The target is an InsO family transposase protein from Actinomycetes, or possibly one domain of it. The site lies toward its C-terminal end, where helices and neighboring loops offer aromatic side chains, acidic groups and exposed backbone to a 63-residue minibinder.

Target sequence: MRGRGFPEDDVGRRADTRPDLVLRDFRPDPSAVDIRWCGDITYIPTDEGWLYLATVIDIASRRVVGRATADHLRTELVADALRAACHQRRPAGSVIFHSDRGCQYTSLELALLADQLGVRLSAGRTGQCWDNALAESFFAALNNELIGIQPWPSRSAAHTAIFEWIESWYNLDRLHSSLDDRSPADYEAALAA

Starting binder: RRLTNLERFYRFLRRLLRRHRGRFPAAFPERFRRLFSDDDPGAGFRSREERLAFIRLFFRYLR

A model of the two together, with the target as the first chain:
């Protein structure tokens, strides 16, 4: 309990100085884009073998802000996705990047990159803060609407389809009940207005 | 009446078809070719499996 870095909303208390990077808020904060990002890896079967998709998703808006694919599970995969997110969003302040404790996310290589990008890494149990929102989660939607269980003919075909699905459908037009039936892009636009 | 995500997804697929309409080979099955035409804009997939089969075929031939 007290090993977390932030107080439990008790303004009169500062129990320790270590950041508590475990998410305690179960509702998206509409004013909190580019504050907390979540990383994950999805496995896509192809006739050429597995294609691995790393995503960086804004927890508040559910927008995929970074993505990369590879034929391997080395740290470069998640590092490329994080770098892409920082390039696209250019956040003004530091971002908390939350992930599970997988070896790609706990490597020294990623820690050095995060420090260079001004990103604070957080690790904990997957989905603990937002399990109810996972009904519309990126992973479930991707599998149901695009990937399925049958192998794709090639990694290139799967990659192209995934990027089109993310950029032209998921981010721009797909409605989420957790966003009051708005798309991630429309939700972010409403926050900026 | 607001559109469901499935109905909105069909609009996305139609946008993809229109953007790439000159690239589709004649090898597409006839029922999927109707999705390339304005003559039958209400045609939908009969199942999730048919939709996924179309998407895989689309991106195989697109490259």

Below, residues numbered up to 63 are the binder's, and those above 140 are the target's. At the start, the binder's helix 1 lies along Trp165, Trp169 and Asp173, while helix 3 reaches Leu146, Trp152 and Ala161. All structures and all effects of sequence changes are computed predictions rather than measurements. Each round modifies the parent, meaning the best design so far.

Round 1. Applied to the starting design, Phe9Ile + Arg15Tyr is predicted to disfavor binding strongly. In the parent's helix 1, Phe9 rests against Trp165 and Trp169, and Arg15 hydrogen-bonds to the Ser168 backbone. The variant cannot be placed reliably. Losing either the aromatic face or the long, charged donor could be responsible.

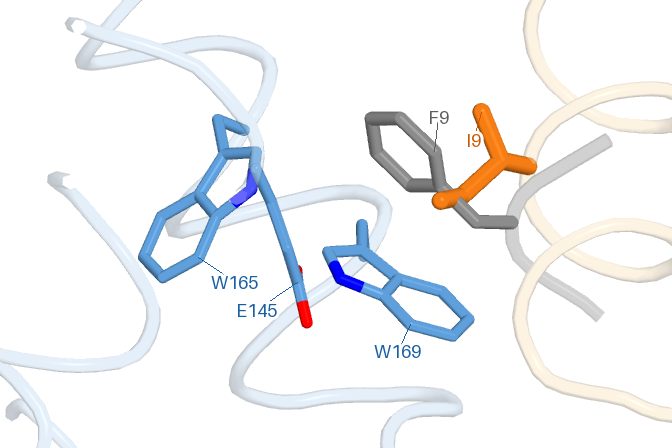
Phe9Ile laid onto the parent's pose near Glu145, Trp165 and Trp169, with the old side chain gray, the new one orange and target residues blue. In every panel, a dashed line is a polar contact in that particular model; a bond that most other predictions lack is treated as absent in the text.

Round 2. What Arg63Gln does to predicted binding is strengthen it. The C-terminal arginine has no stable partner, whereas glutamine settles against Ala157. A shorter, neutral side chain may fit more easily beside this small helical residue. The variant becomes the parent.

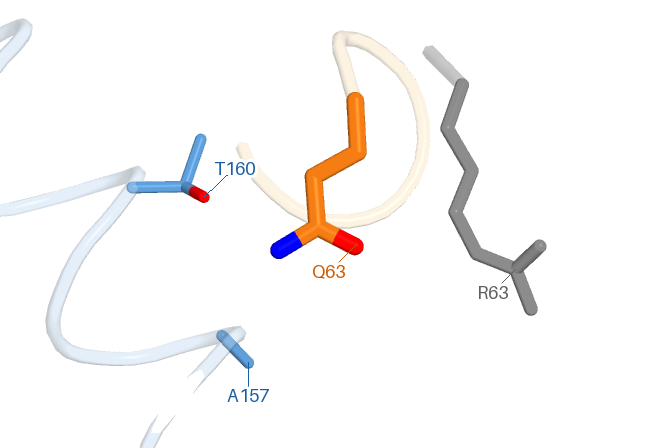
Arg63Gln near Ala157 and Thr160, with the old binder laid onto the new pose.

Round 3. The Arg2Tyr + Arg48Val variant is expected to bind much less strongly. Arg2, in the N-terminal loop, forms a salt bridge with Asp181, and Arg48, in helix 3, donates a hydrogen bond to the Asn143 backbone. Tyrosine lacks the charge and valine has no side-chain donor. No dependable pose emerges, and the two losses cannot be separated.

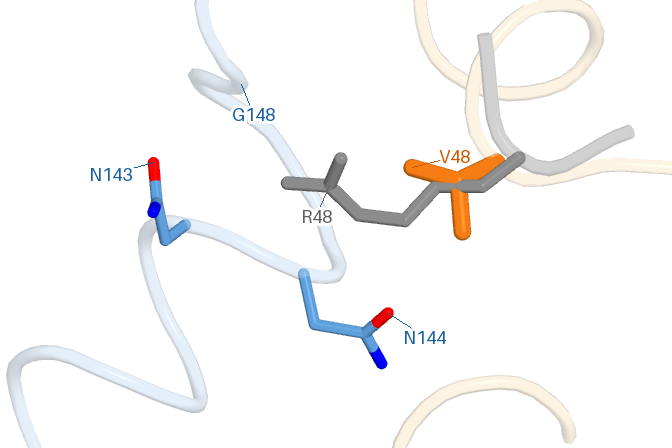
Arg48Val laid onto the parent's pose near Asn143, Asn144 and Gly148.

Round 4. Applied to the parent, Ile55Arg + Phe59Met sharply disfavors modelled binding. In helix 3, Ile55 only grazes Glu145 and Leu146, while Phe59 nestles among Leu146, Ala161 and Glu164. The variant's placement is uncertain. A charge beside Leu146, or a flexible chain replacing the ring, could disturb this largely nonpolar contact.

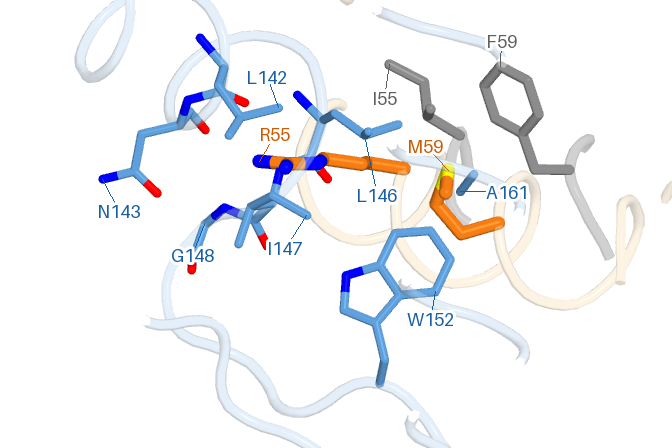
Ile55Arg + Phe59Met laid onto the parent's pose, among target residues including Leu146, Trp152 and Ala161.

Round 5. What Arg46Ser does to predicted binding is weaken it greatly. Neither side chain at this loop position holds the target, yet the pose shifts. Phe9 leaves Trp165, and Arg48 and Arg51 lose their backbone hydrogen bonds to Asn143 and Asn144. Arg15 and Arg56 gain bonds to the Ser168 and Ile149 backbones, apparently without compensating. The effect seems indirect.

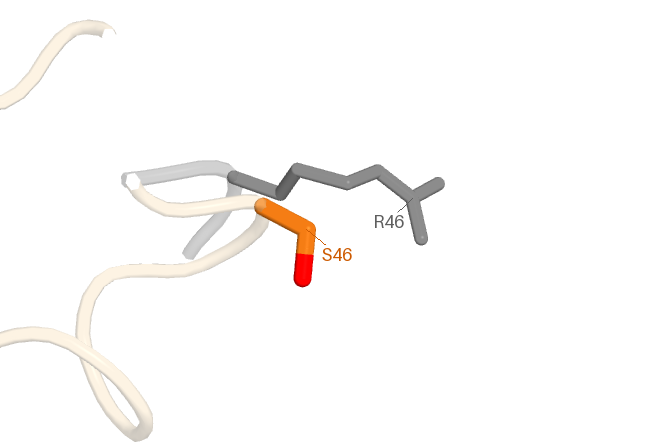
Arg46Ser with the old binder laid onto the new pose and no target residue close enough to draw.

Round 6. The Arg8Gln variant is predicted to bind far less strongly. From helix 1, Arg8 lies along Trp169 and Leu175 and engages Asp173 through both a salt bridge and a backbone hydrogen bond. Glutamine yields no trustworthy pose. It remains polar, but probably lacks the reach and charge to fill these roles together.

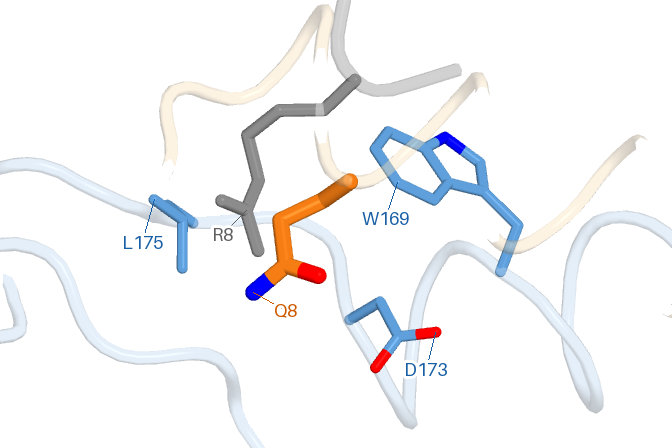
Arg8Gln near Trp169, Asp173 and Leu175.

Round 7. Applied to the parent, Arg15His strongly disfavors computed binding. In this parent Arg15 forms a salt bridge with Asp173, whereas the shorter, mostly neutral histidine finds no lasting contact. Arg11 takes up a bridge to Asp173 and Asn5 meets Trp169, but these do not appear to replace it.

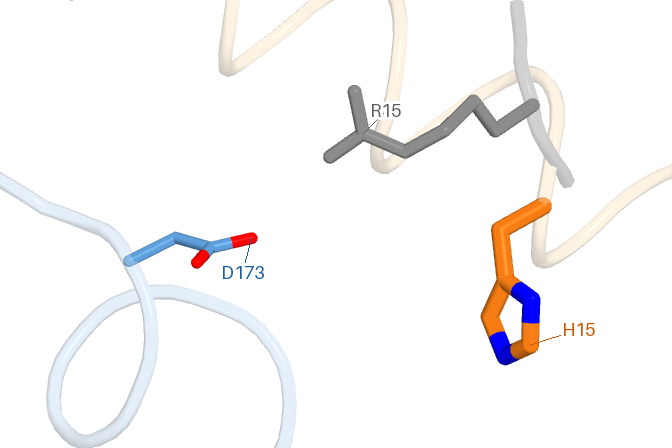
Arg15His near Asp173.

Round 8. What Asn5Tyr + Arg56Ile does to predicted binding is weaken it severely. Asn5, in helix 1, touches Arg174 and Leu175 and hydrogen-bonds to the Leu175 backbone. Arg56, in helix 3, lies against Gln150 and Trp152. The variant has no reliable pose. Tyrosine may be too bulky, or isoleucine too short, for these loop contacts.

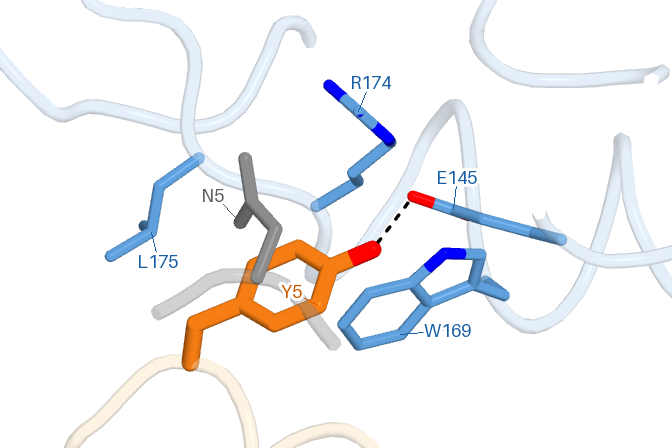
Asn5Tyr near Glu145, Trp169, Arg174 and Leu175.

Round 9. The Arg51Phe variant is expected to bind much more weakly. Arg51 reaches from helix 3 to hydrogen-bond with the Asn144 backbone. Phenylalanine cannot donate that bond and merely brushes Glu145, suggesting that this spot rewards a polar tip over a nonpolar ring.

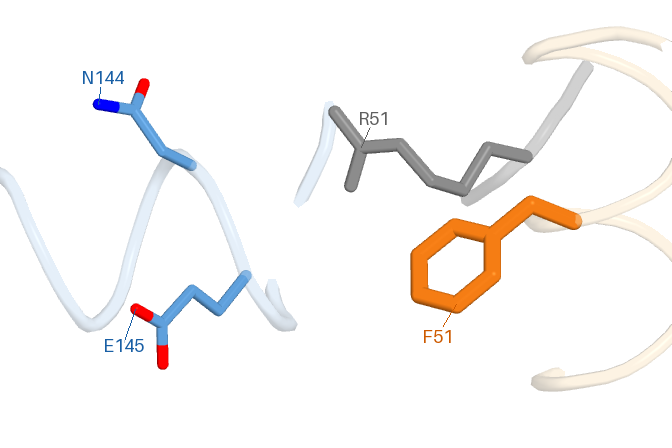
Arg51Phe near Asn144 and Glu145.

Round 10. Applied to the parent, Phe12Leu is predicted to disfavor binding heavily. Both side chains sit in helix 1 against Ser168 and Trp169, and Asn5 even gains contact with Trp169. The contacts therefore do not explain the drop, though a flat ring may cover the tryptophan better than leucine does.

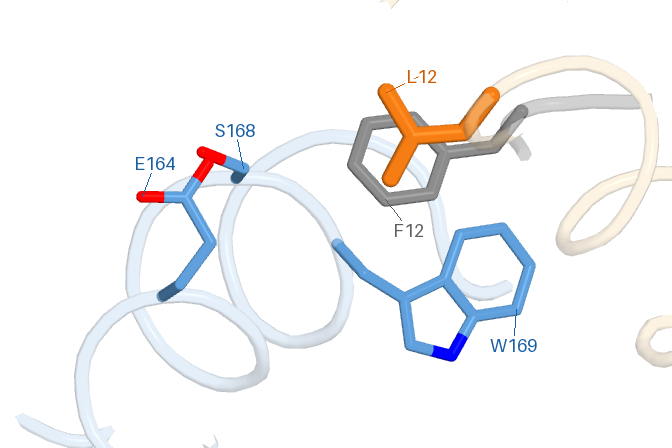
Phe12Leu near Glu164, Ser168 and Trp169.

Round 11. What Arg8Phe does to modelled binding is weaken it greatly. A ring could in principle lie against Trp169 and Leu175, but it cannot reproduce arginine's bonds to Asp173, and no credible pose is found. Taken with glutamine, this suggests that position 8 needs length and a polar, positive tip together.

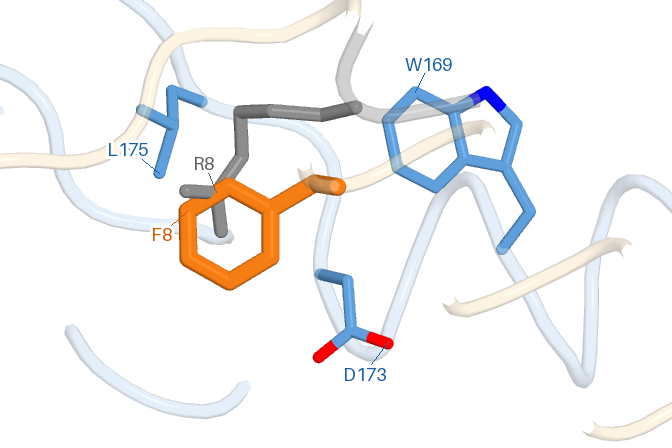
Arg8Phe near Trp169, Asp173 and Leu175.

Round 12. The Leu52Phe + Arg60Thr variant is predicted to bind more strongly. In helix 3, Leu52 touches only Leu146, whereas phenylalanine spreads across the stretch from Asn144 to Gly148. Arg60 has no steady partner, and threonine lightly meets Pro153 and Ala157. Elsewhere, Asn5 gains Trp169 and Arg48 loses its bond to Asn143. The ring's broader coverage is a plausible cause, but neither substitution is tested alone. Both enter the parent.

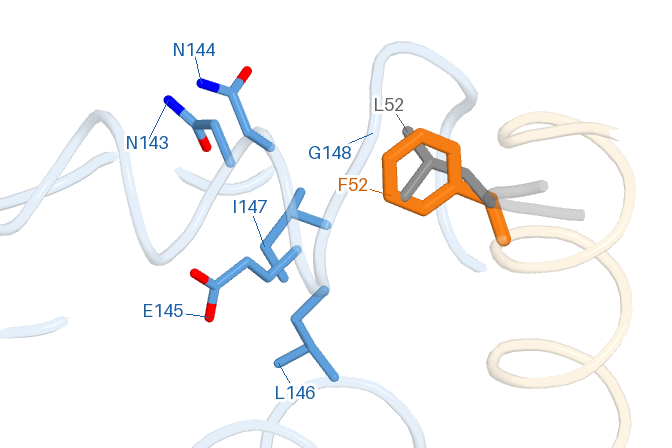
Leu52Phe beside the target stretch from Asn143 to Gly148.

Round 13. Applied to the parent, Leu6Gln + Ala26Pro is roughly neutral for predicted binding. These positions, in helices 1 and 2, make no sustained target contact before or after, which may explain the tolerance. The parent stays unchanged.

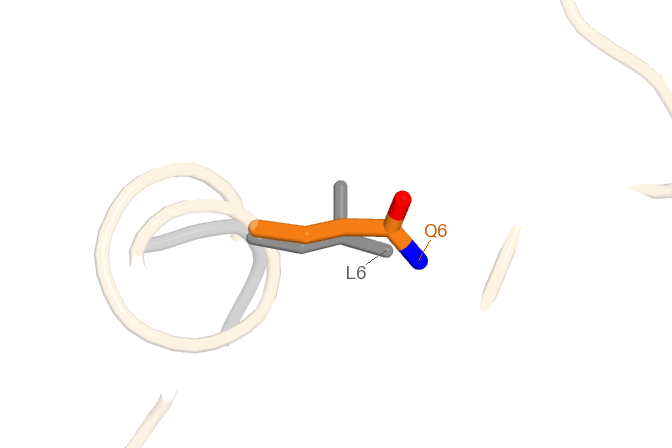
Leu6Gln, with no target residue close enough to draw.

Round 14. What Pro29Ala + Arg46Ser does to computed binding is strengthen it. Neither position, in helix 2 and a loop respectively, holds the target before or after. Elsewhere, Arg15 gains a salt bridge to Asp173 as Arg8 loses its own, Glu49 meets Gln150, and Asn5 trades side-on contact with Trp169 and Leu175 for Arg174. Alanine may regularize helix 2, but that is conjecture. Arg46Ser fared badly alone in an earlier parent, so its effect seems to depend on context. Both substitutions are carried forward.

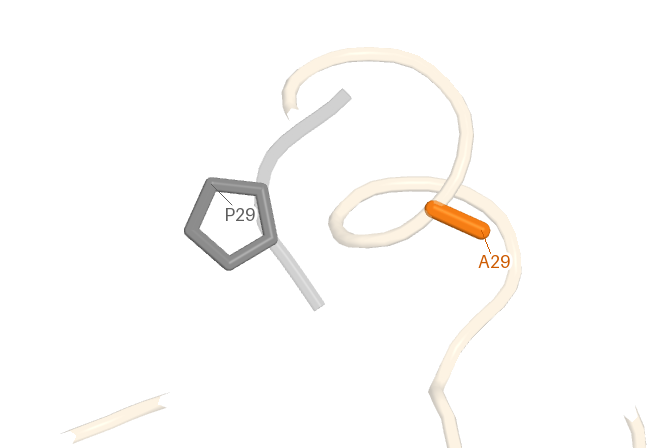
Pro29Ala with the old binder laid onto the new pose and no target residue close enough to draw.

Round 15. The Glu30Ala + Leu57Glu variant is expected to bind about as strongly as the parent. Neither position, in helices 2 and 3, engages the target in either design. Asn5 regains Trp169 and Leu175, while Arg2 loses its bridge to Asp181 and Phe9 leaves Glu145. These shifts may offset each other, and the parent is retained.

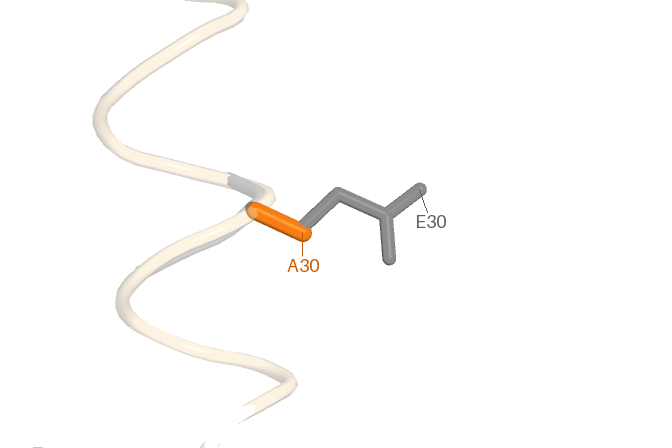
Glu30Ala, with no target residue close enough to draw.

Round 16. Applied to the parent, Asn5Asp + Arg56Thr strongly disfavors predicted binding. Aspartate gains a salt bridge with Arg174 but, lacking asparagine's side-chain donor, loses the bond to the Leu175 backbone. Threonine keeps Arg56's contact with Trp152 but not Pro153. Arg48 gains bonds to Asn143 and Asn144, while Arg8 loses the Asp173 backbone, Glu49 leaves Gln150 and Phe59 leaves Thr160. Either substitution could be responsible, and a new salt bridge clearly does not guarantee improvement.

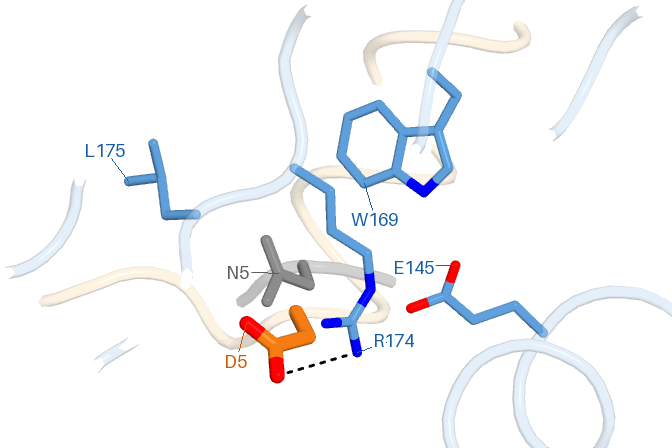
Asn5Asp near Glu145, Trp169, Arg174 and Leu175.

The best design is the round 14 variant, carrying Pro29Ala + Arg46Ser + Leu52Phe + Arg60Thr + Arg63Gln. Its interface is confidently modelled, and it is predicted to bind far more strongly than the starting design.

Final binder: RRLTNLERFYRFLRRLLRRHRGRFPAAFAERFRRLFSDDDPGAGFSSREERFAFIRLFFTYLQ

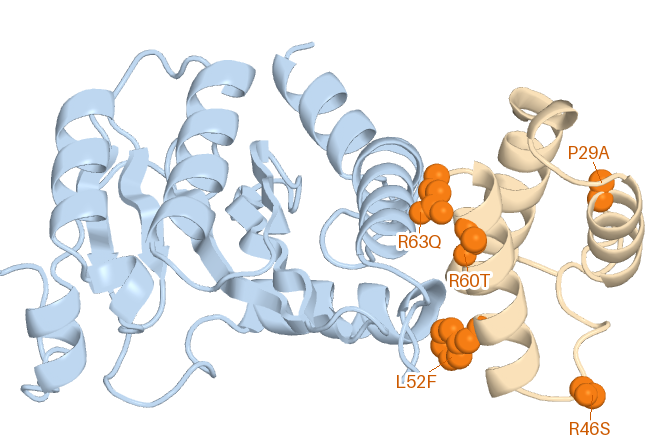
The final complex, with the target pale blue, the binder pale orange and side chains that differ from the start as orange spheres.

For this target, the predictions favor aromatic packing bordered by long polar side chains. On helix 1, Phe9 and Phe12 cover Trp169 and its neighbors. On helix 3, Phe52 and Phe59 flank Leu146, and Arg56 lies along Trp152 and Pro153. Around them, Arg8, Arg51 and Asn5 bond to the backbones of Asp173, Asn144 and Leu175, while Arg15 pairs with the Asp173 side chain. At the C-terminus, neutral Gln63 is preferred to arginine, and in the final design it hydrogen-bonds to Ser154, Ser156 and the Ala157 backbone.

The evidence is clearest for arginine at 8, 15 and 51, phenylalanine at 12 and glutamine at 63, since the other interface positions changed only in pairs. The predictions argue against shortening those arginines, replacing them with rings, or swapping Phe12 for leucine. Positions 6, 26, 30 and 57 appear tolerant, but position 46 shows that even a residue with no target contact can shift the pose.